Client: The target is a Dihydroorotase bacterial domain-containing protein from Bacteroidales.

Its sequence: MKNKISAAFAALCLTVSPLEAQDLKTTTWSSFGVSFKAPSDITIEDDSEEGYIVSTPTYYITVQLLEGEGLKRSELASELKNIATDDEITEQSSVTEFELPQFYGVRLQGICDTEQCLYSYLLAKDESCGFYVSITYREKNDKKPEDILNSFKLEE

The starting minibinder: DAEDLAFFAENPGYFLKIQLRRIRRLAARGGEGAEEEARRIAANFRRVRARLRERLEELRELGREDEEAAYEYRRIVEKYREVLEAQ

Folding the sequences together gives this model.
Amino acid sequence: MKNKISAAFAALCLTVSPLEAQDLKTTTWSSFGVSFKAPSDITIEDDSEEGYIVSTPTYYITVQLLEGEGLKRSELASELKNIATDDEITEQSSVTEFELPQFYGVRLQGICDTEQCLYSYLLAKDESCGFYVSITYREKNDKKPEDILNSFKLEE
Amino acid sequence: DAEDLAFFAENPGYFLKIQLRRIRRLAARGGEGAEEEARRIAANFRRVRARLRERLEELRELGREDEEAAYEYRRIVEKYREVLEAQ
Repeated sequence: MKNKISAAFAALCLTVSPLEAQDLKTTTWSSFGVSFKAPSDITIEDDSEEGYIVSTPTYYITVQLLEGEGLKRSELASELKNIATDDEITEQSSVTEFELPQFYGVRLQGICDTEQCLYSYLLAKDESCGFYVSITYREKNDKKPEDILNSFKLEE
Repeated sequence: DAEDLAFFAENPGYFLKIQLRRIRRLAARGGEGAEEEARRIAANFRRVRARLRERLEELRELGREDEEAAYEYRRIVEKYREVLEAQ
């Protein structure tokens, strides 16, 4: 192969379709002991105490600590709506409450600039920590973002 | 294709816009705690911006042979000019 840039781009383009069918693999933000599953071809954009950011050709996933000492489960939905509005998400869905084994969660969907996005707050059930999760993706009917969000767990 | 590469290159831009706004809100609030938080966010911002620039350079190189890629490069650079030029 004579052109490394062309080969890299071709490989990325060729993996888009198979990625929609690929199994999710565990990745971990070791600074805070939280993990989730994402397509296996992730690129780590940032891995620090300030955030864990990974991307694939079709998803951009950001994880940060929730700001604000003492945020309660009852405040999650209103705070998520506030931050989504501050971030200028358009076409916002209503906030959906959900529960994972270790988290109380709220999520909403909308448009970030021109792409689909899923915003979520996850609060550990003992309220010791919480995470802000954002997933940008291309297709409105894509369910993988919800699968990624639902895979969040705390490491021991 | 150029559309897929533009999506991949562009995605960090929205995050960077949000981080820049958070830095500015903290600076306007003031105080040692807000200043320290702003510095931490700025470090993260600069790391992610370097990734955006790297991807844009790849798109620029593709644009030497592909007019759609050249168009997308210029569009993204203009769209995120403030982020790319921020100190």

Consultant: The structures and the effects of every swap are computed predictions, not measurements.

Client: Would R55N likely compromise the binder's hold on the target?

Consultant: Yes, the predicted hold loosens. R55, on the binder's second helix, forms a salt bridge with target E45. Asparagine is shorter and uncharged, so it probably cannot replace that pairing, and the variant has no reliably predicted placement. The starting design remains the current lead.

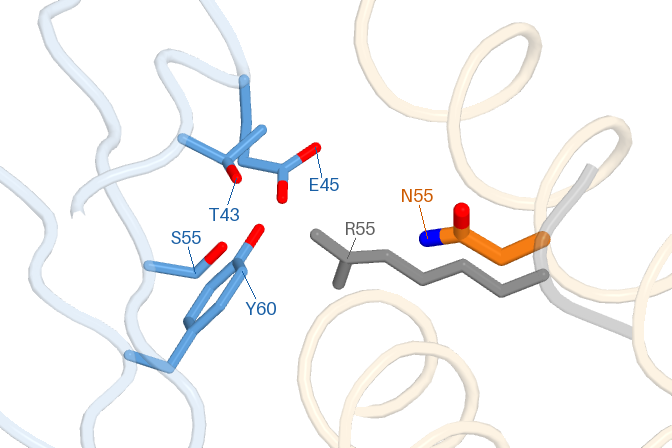
R55N near target T43, E45, S55 and Y60, with the old side chain gray, the new one orange and target residues blue. Only one of the repeated predictions is pictured each time, with dashes for its possible hydrogen bonds; the text counts only contacts that most of the models share.

Client: True or false: relative to the current lead, N11D would favor binding.

Consultant: False; it is predicted to disfavor binding and is dropped. N11, on the binder's first helix, rests against target Y60. The variant's binding position is uncertain, but a negative charge may be unwelcome beside that aromatic ring and near target E115.

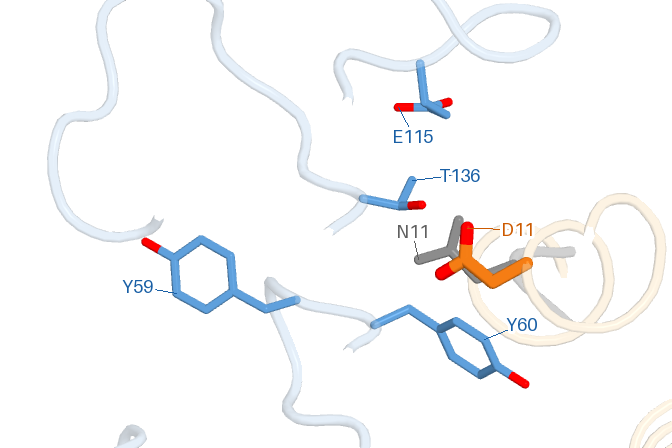
N11D with target Y59, Y60, E115 and T136.

Client: Would you expect Y14F/R64E to help this binder engage the target?

Consultant: Yes, it should help, and it becomes the current lead. Removing the hydroxyl at binder position 14 costs a hydrogen bond to the backbone of target D87, but the ring stays against target C112 and D113. Position 64, on the second helix, makes no lasting contact before or after. Binder F7 also gains target Y59, and F8 gains target S55. The hydrogen bond seems dispensable, though neither swap can be credited alone.

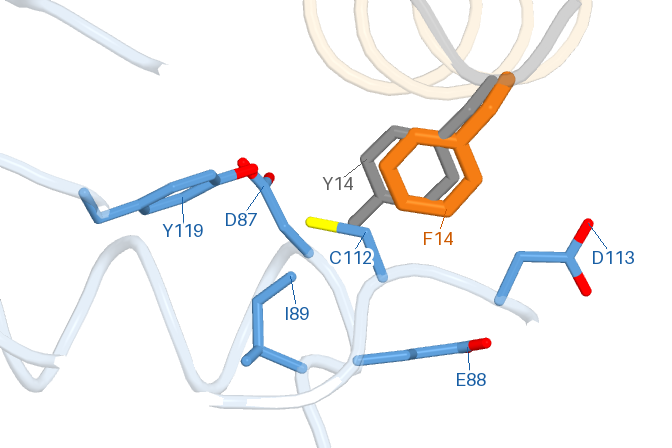
Y14F with target D87, I89, C112 and D113.

Client: Does F15L bring about stronger binding than the current lead's?

Consultant: No, predicted binding weakens sharply, so F15 stays. This first-helix ring lies across target I53, Y60 and T62. With leucine, no convincing bound arrangement emerges. Leucine is hydrophobic too, which suggests this patch needs the breadth and flat shape of a ring.

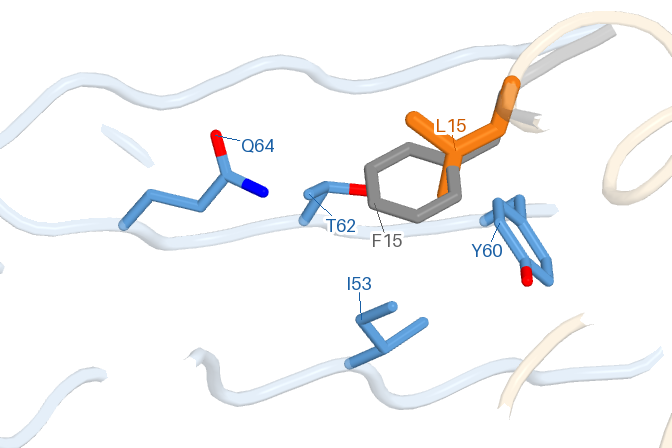
F15L with target I53, Y60, T62 and Q64.

Client: Weaker or stronger: the binder with P12F/F14N?

Consultant: Much weaker, by prediction, and neither swap is kept. In the current lead, P12 touches target Y60, and F14 covers target C112 and D113. The variant cannot be placed with confidence. A bulky ring at 12 might crowd the interface, and a small amide at 14 might leave a gap, but their effects cannot be separated.

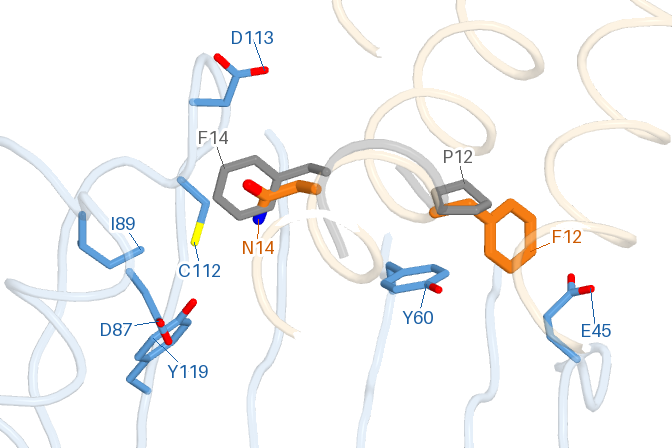
P12F/F14N with target Y60, I89, C112 and D113.

Client: Would R51M likely compromise the binder's hold?

Consultant: Yes, a weaker hold is expected, so R51 stays. Like binder R55 one helical turn away, it forms a salt bridge with target E45. Methionine offers length without charge, and its contacts are uncertain. That glutamate appears to be best served by both arginines together.

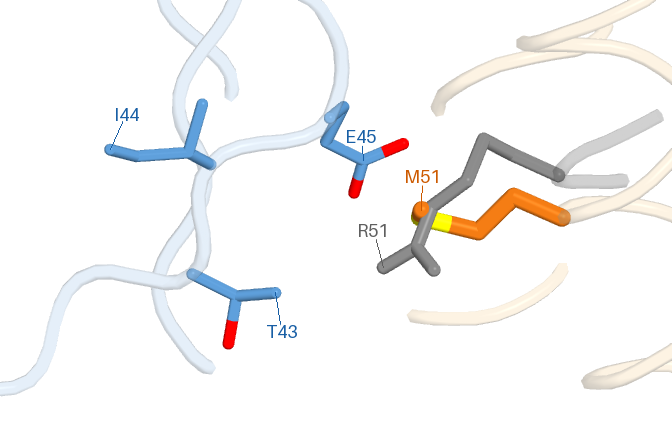
R51M with target T43, I44 and E45.

Client: True or false: F8R would favor binding over the current lead.

Consultant: False; predicted binding is about the same, and the swap is not adopted. F8, on the first helix, lies along target S55, T56 and P57, while arginine keeps only P57. Elsewhere, binder N11 gains target T136 and F14 gains target I89, while binder R40 loses a salt bridge to target E67. These shifts may offset one another.

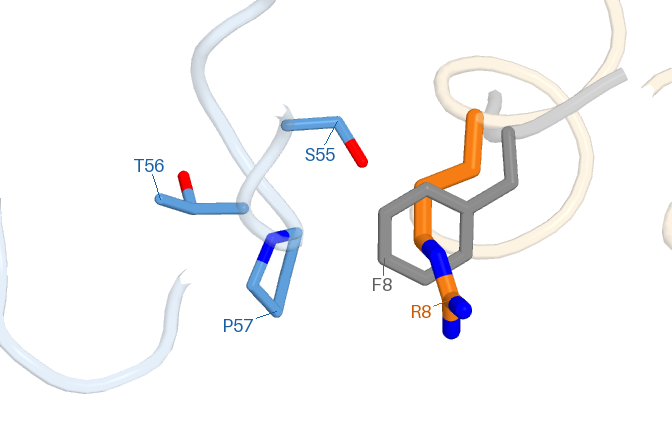
F8R with target S55, T56 and P57.

Client: Would you expect N11A to help the binder engage?

Consultant: Yes, it should help, and it joins the current lead. Alanine keeps the contact with target Y60 and adds target T136. Binder F7 also reaches target E115 and T136, and binder D4 gains a salt bridge to target R138. Given aspartate's poorer result here, a small nonpolar side chain plausibly lets the helix settle more snugly.

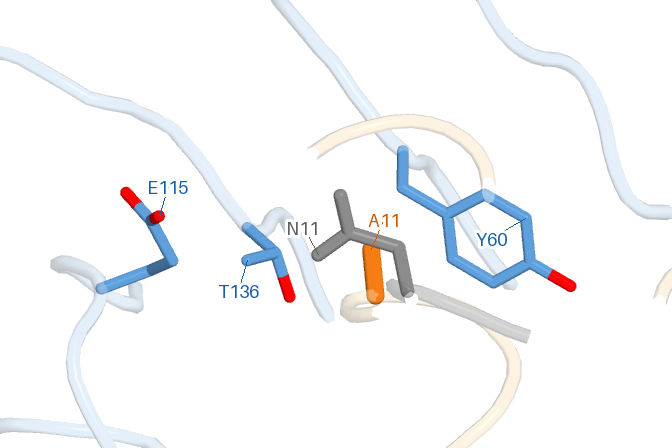
N11A with target Y60, E115 and T136.

Client: Does R21K bring about stronger binding?

Consultant: No, modelled binding roughly matches the current lead, which keeps R21. Either side chain forms a salt bridge from the first helix to target E88. Lysine trades packing against E88 for a hydrogen bond to the backbone of target D86, and binder R22 pairs with target D87. Preserving the positive charge may be enough.

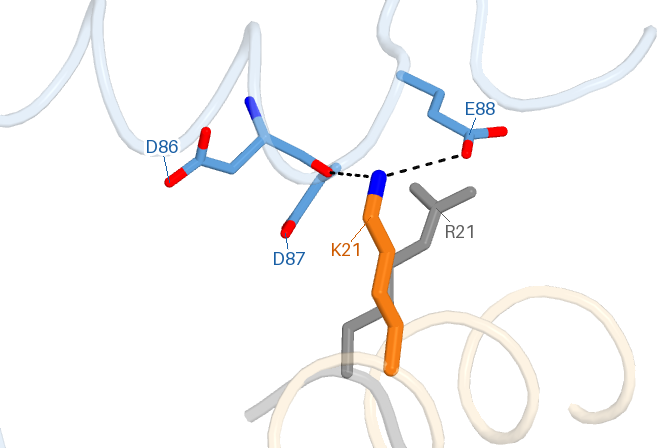
R21K with target D86, D87 and E88.

Client: Weaker or stronger: the binder with N44L?

Consultant: Much stronger in the prediction, making this variant the current lead. N44, on the second helix, hydrogen-bonds to target D46, whereas leucine nestles against both D46 and E50. Acidic side chains have carbon stems, and covering them may be worth more than an exposed hydrogen bond. The first helix gains too: K17 forms a salt bridge with target D113, while R22 forms one with target D87 and hydrogen-bonds to target Y132.

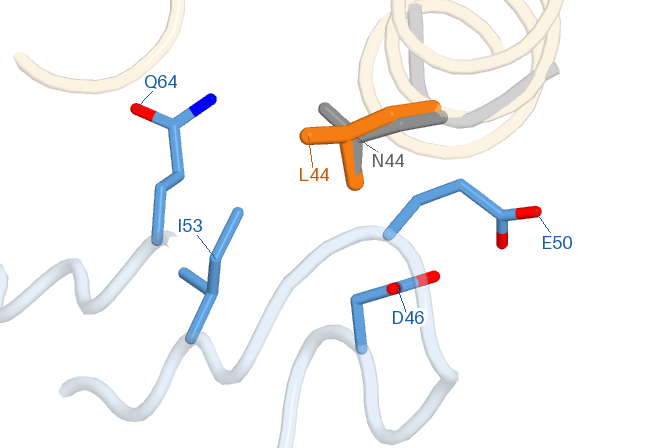
N44L with target D46, E50, I53 and Q64.

Client: Would F14R/F15K likely compromise the hold?

Consultant: Yes, the predicted loss is severe, and both rings stay. Binder F14 sits against target I89, C112 and D113, and F15 against target I53, Y60, T62 and Q64. The charged pair yields no dependable picture of the complex. Despite the target's nearby acids, flexible positive side chains apparently cannot replace this packing, though each swap's share is unknown.

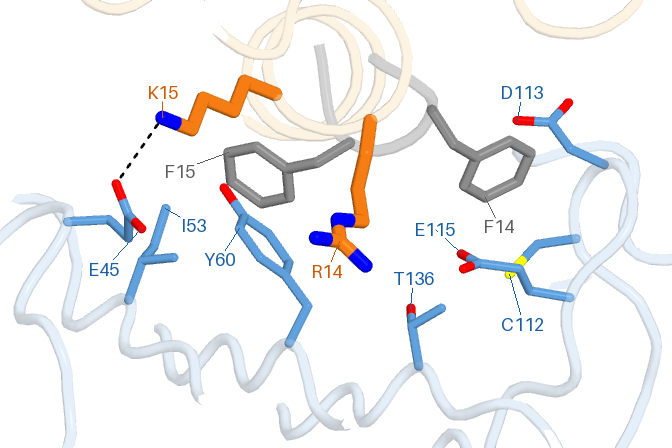
F14R/F15K with target I53, Y60, C112 and D113.

Client: True or false: relative to the current lead, K17R would favor binding.

Consultant: False; computed binding hardly changes, so K17 remains. Lysine and arginine both form a salt bridge from the first helix to target D113, which seems to accept either form of positive charge.

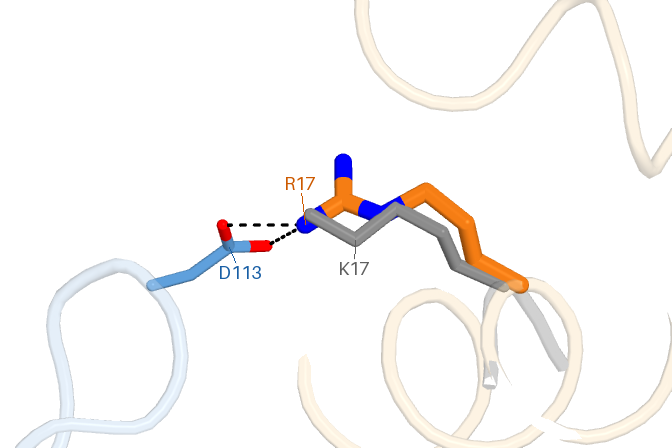
K17R with target D113.

Client: Would you expect K79H to help engagement?

Consultant: No, predicted engagement seems unaffected, and K79 is retained. From the third helix, lysine leans on target D113 and forms a salt bridge, while histidine offers it a hydrogen bond. Binder F7 loses target P57, F15 loses target Y60, and R22 loses its bridge to target D87. The contacts do not explain why those losses cost so little.

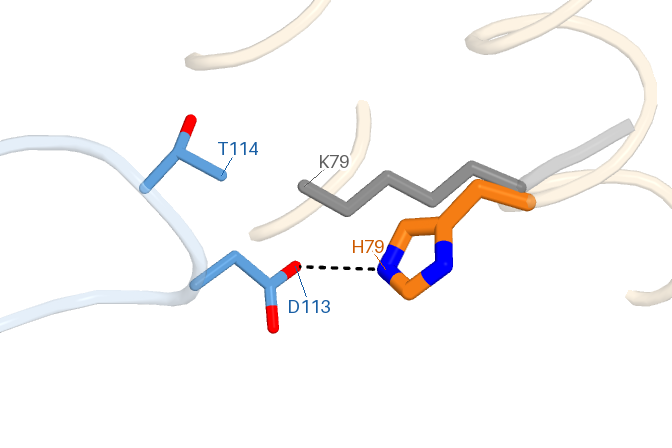
K79H with target D113 and T114.

Client: Does I18R bring about stronger binding than the current lead's?

Consultant: No, predicted binding is about level, so I18 stays. This first-helix isoleucine touches target D87. Arginine adds a salt bridge there, lies against target Y119 and Y132, and hydrogen-bonds to both and to target S134. Meanwhile, binder F8 gains target S55, but F7 loses target P57 and F15 loses target Y60. The cost of stripping water from a charged group may cancel the new bonds.

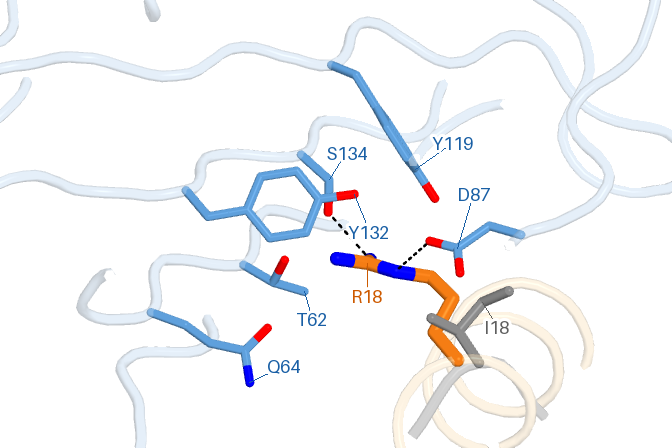
I18R with target D87, Y119, Y132 and S134.

Client: Weaker or stronger: the binder with P12A?

Consultant: Stronger, as modelled, and the swap enters the current lead. Both residues touch target Y60, but the neighbors rearrange. Binder F8 moves from target T56 and P57 to E45 and S55, and binder D4 picks up P57 as F7 releases it. Alanine suits a helix better than proline, so it may let this stretch seat better without adding bulk.

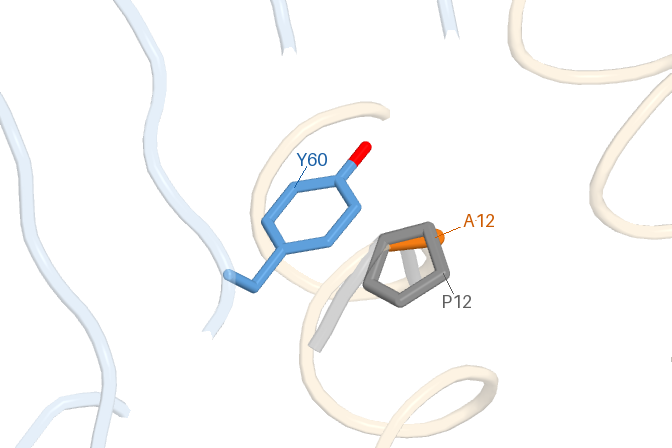
P12A with target Y60.

Client: Would E3L likely compromise the hold?

Consultant: Unlikely; the predicted hold stays about the same, and the current lead keeps E3. Near the start of the first helix, this glutamate forms a salt bridge with target R138, which leucine only grazes. The bridge may be expendable because binder D4 also pairs with R138.

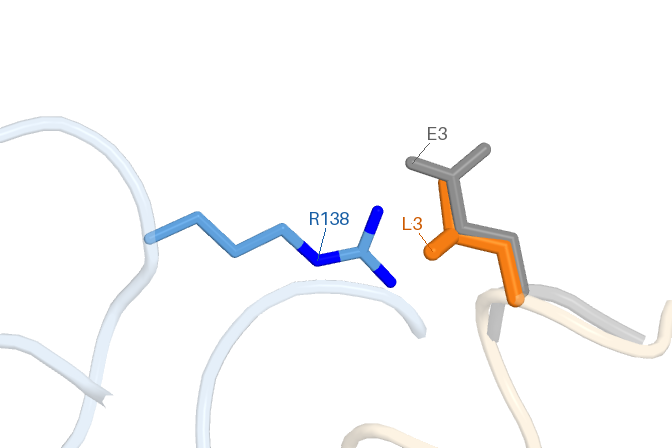
E3L with target R138.

Client: True or false: A27R would favor binding over the current lead.

Consultant: False; binding is expected to be much the same, so A27 stays. Neither residue at this first-helix position keeps in contact with the target. Binder E10 gains a hydrogen bond to target T114, with no evident benefit.

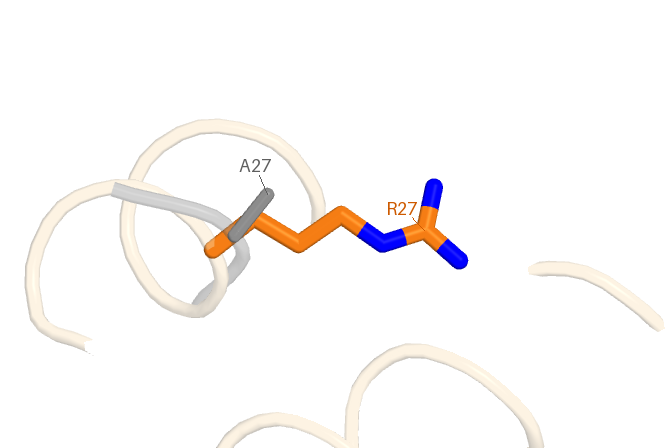
A27R, with no target residue close enough to be drawn.

Client: Which design comes out best overall?

Consultant: The one carrying N11A/P12A/Y14F/N44L/R64E. It is predicted to bind far better than the starting design, with a confidently modelled interface.

Its sequence: DAEDLAFFAEAAGFFLKIQLRRIRRLAARGGEGAEEEARRIAALFRRVRARLRERLEELRELGEEDEEAAYEYRRIVEKYREVLEAQ

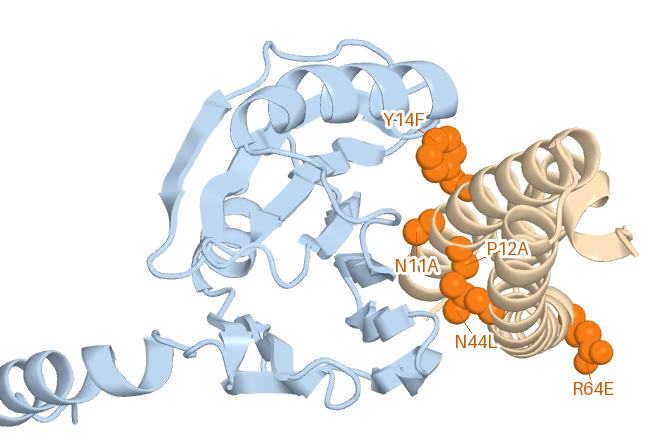
The whole final complex, with the target pale blue, the binder pale orange and side chains that differ from the start as orange spheres.

Client: What does this target want from a binder?

Consultant: The predictions favor a first helix that combines aromatic rings with small neighbors. Binder F15 covers target I53, Y60, T62 and Q64, while F14 covers target I89, C112 and D113. Alanines at 11 and 12 suit the space beside target Y60. Binder F7 also packs broadly, around target Y59 and T136 to R138, though no variant tests it.

On the second helix, they favor arginines at 51 and 55 facing target E45, and leucine at 44 against target D46 and E50, the swap with the largest predicted gain. Binder R47, also untested, forms salt bridges with those last two acids. Other polar positions look more forgiving: lysine or arginine serves at 17 and 21, and lysine or histidine at 79.

They argue against shrinking F15 to leucine, placing an acid at 11, or removing the charge at 51 or 55. Polar or charged replacements for F14 and bulk at 12 are suspect too, although they appear only in paired swaps. Extra arginines at 8, 18 or 27 bring no predicted gain, even where they add bonds to the target.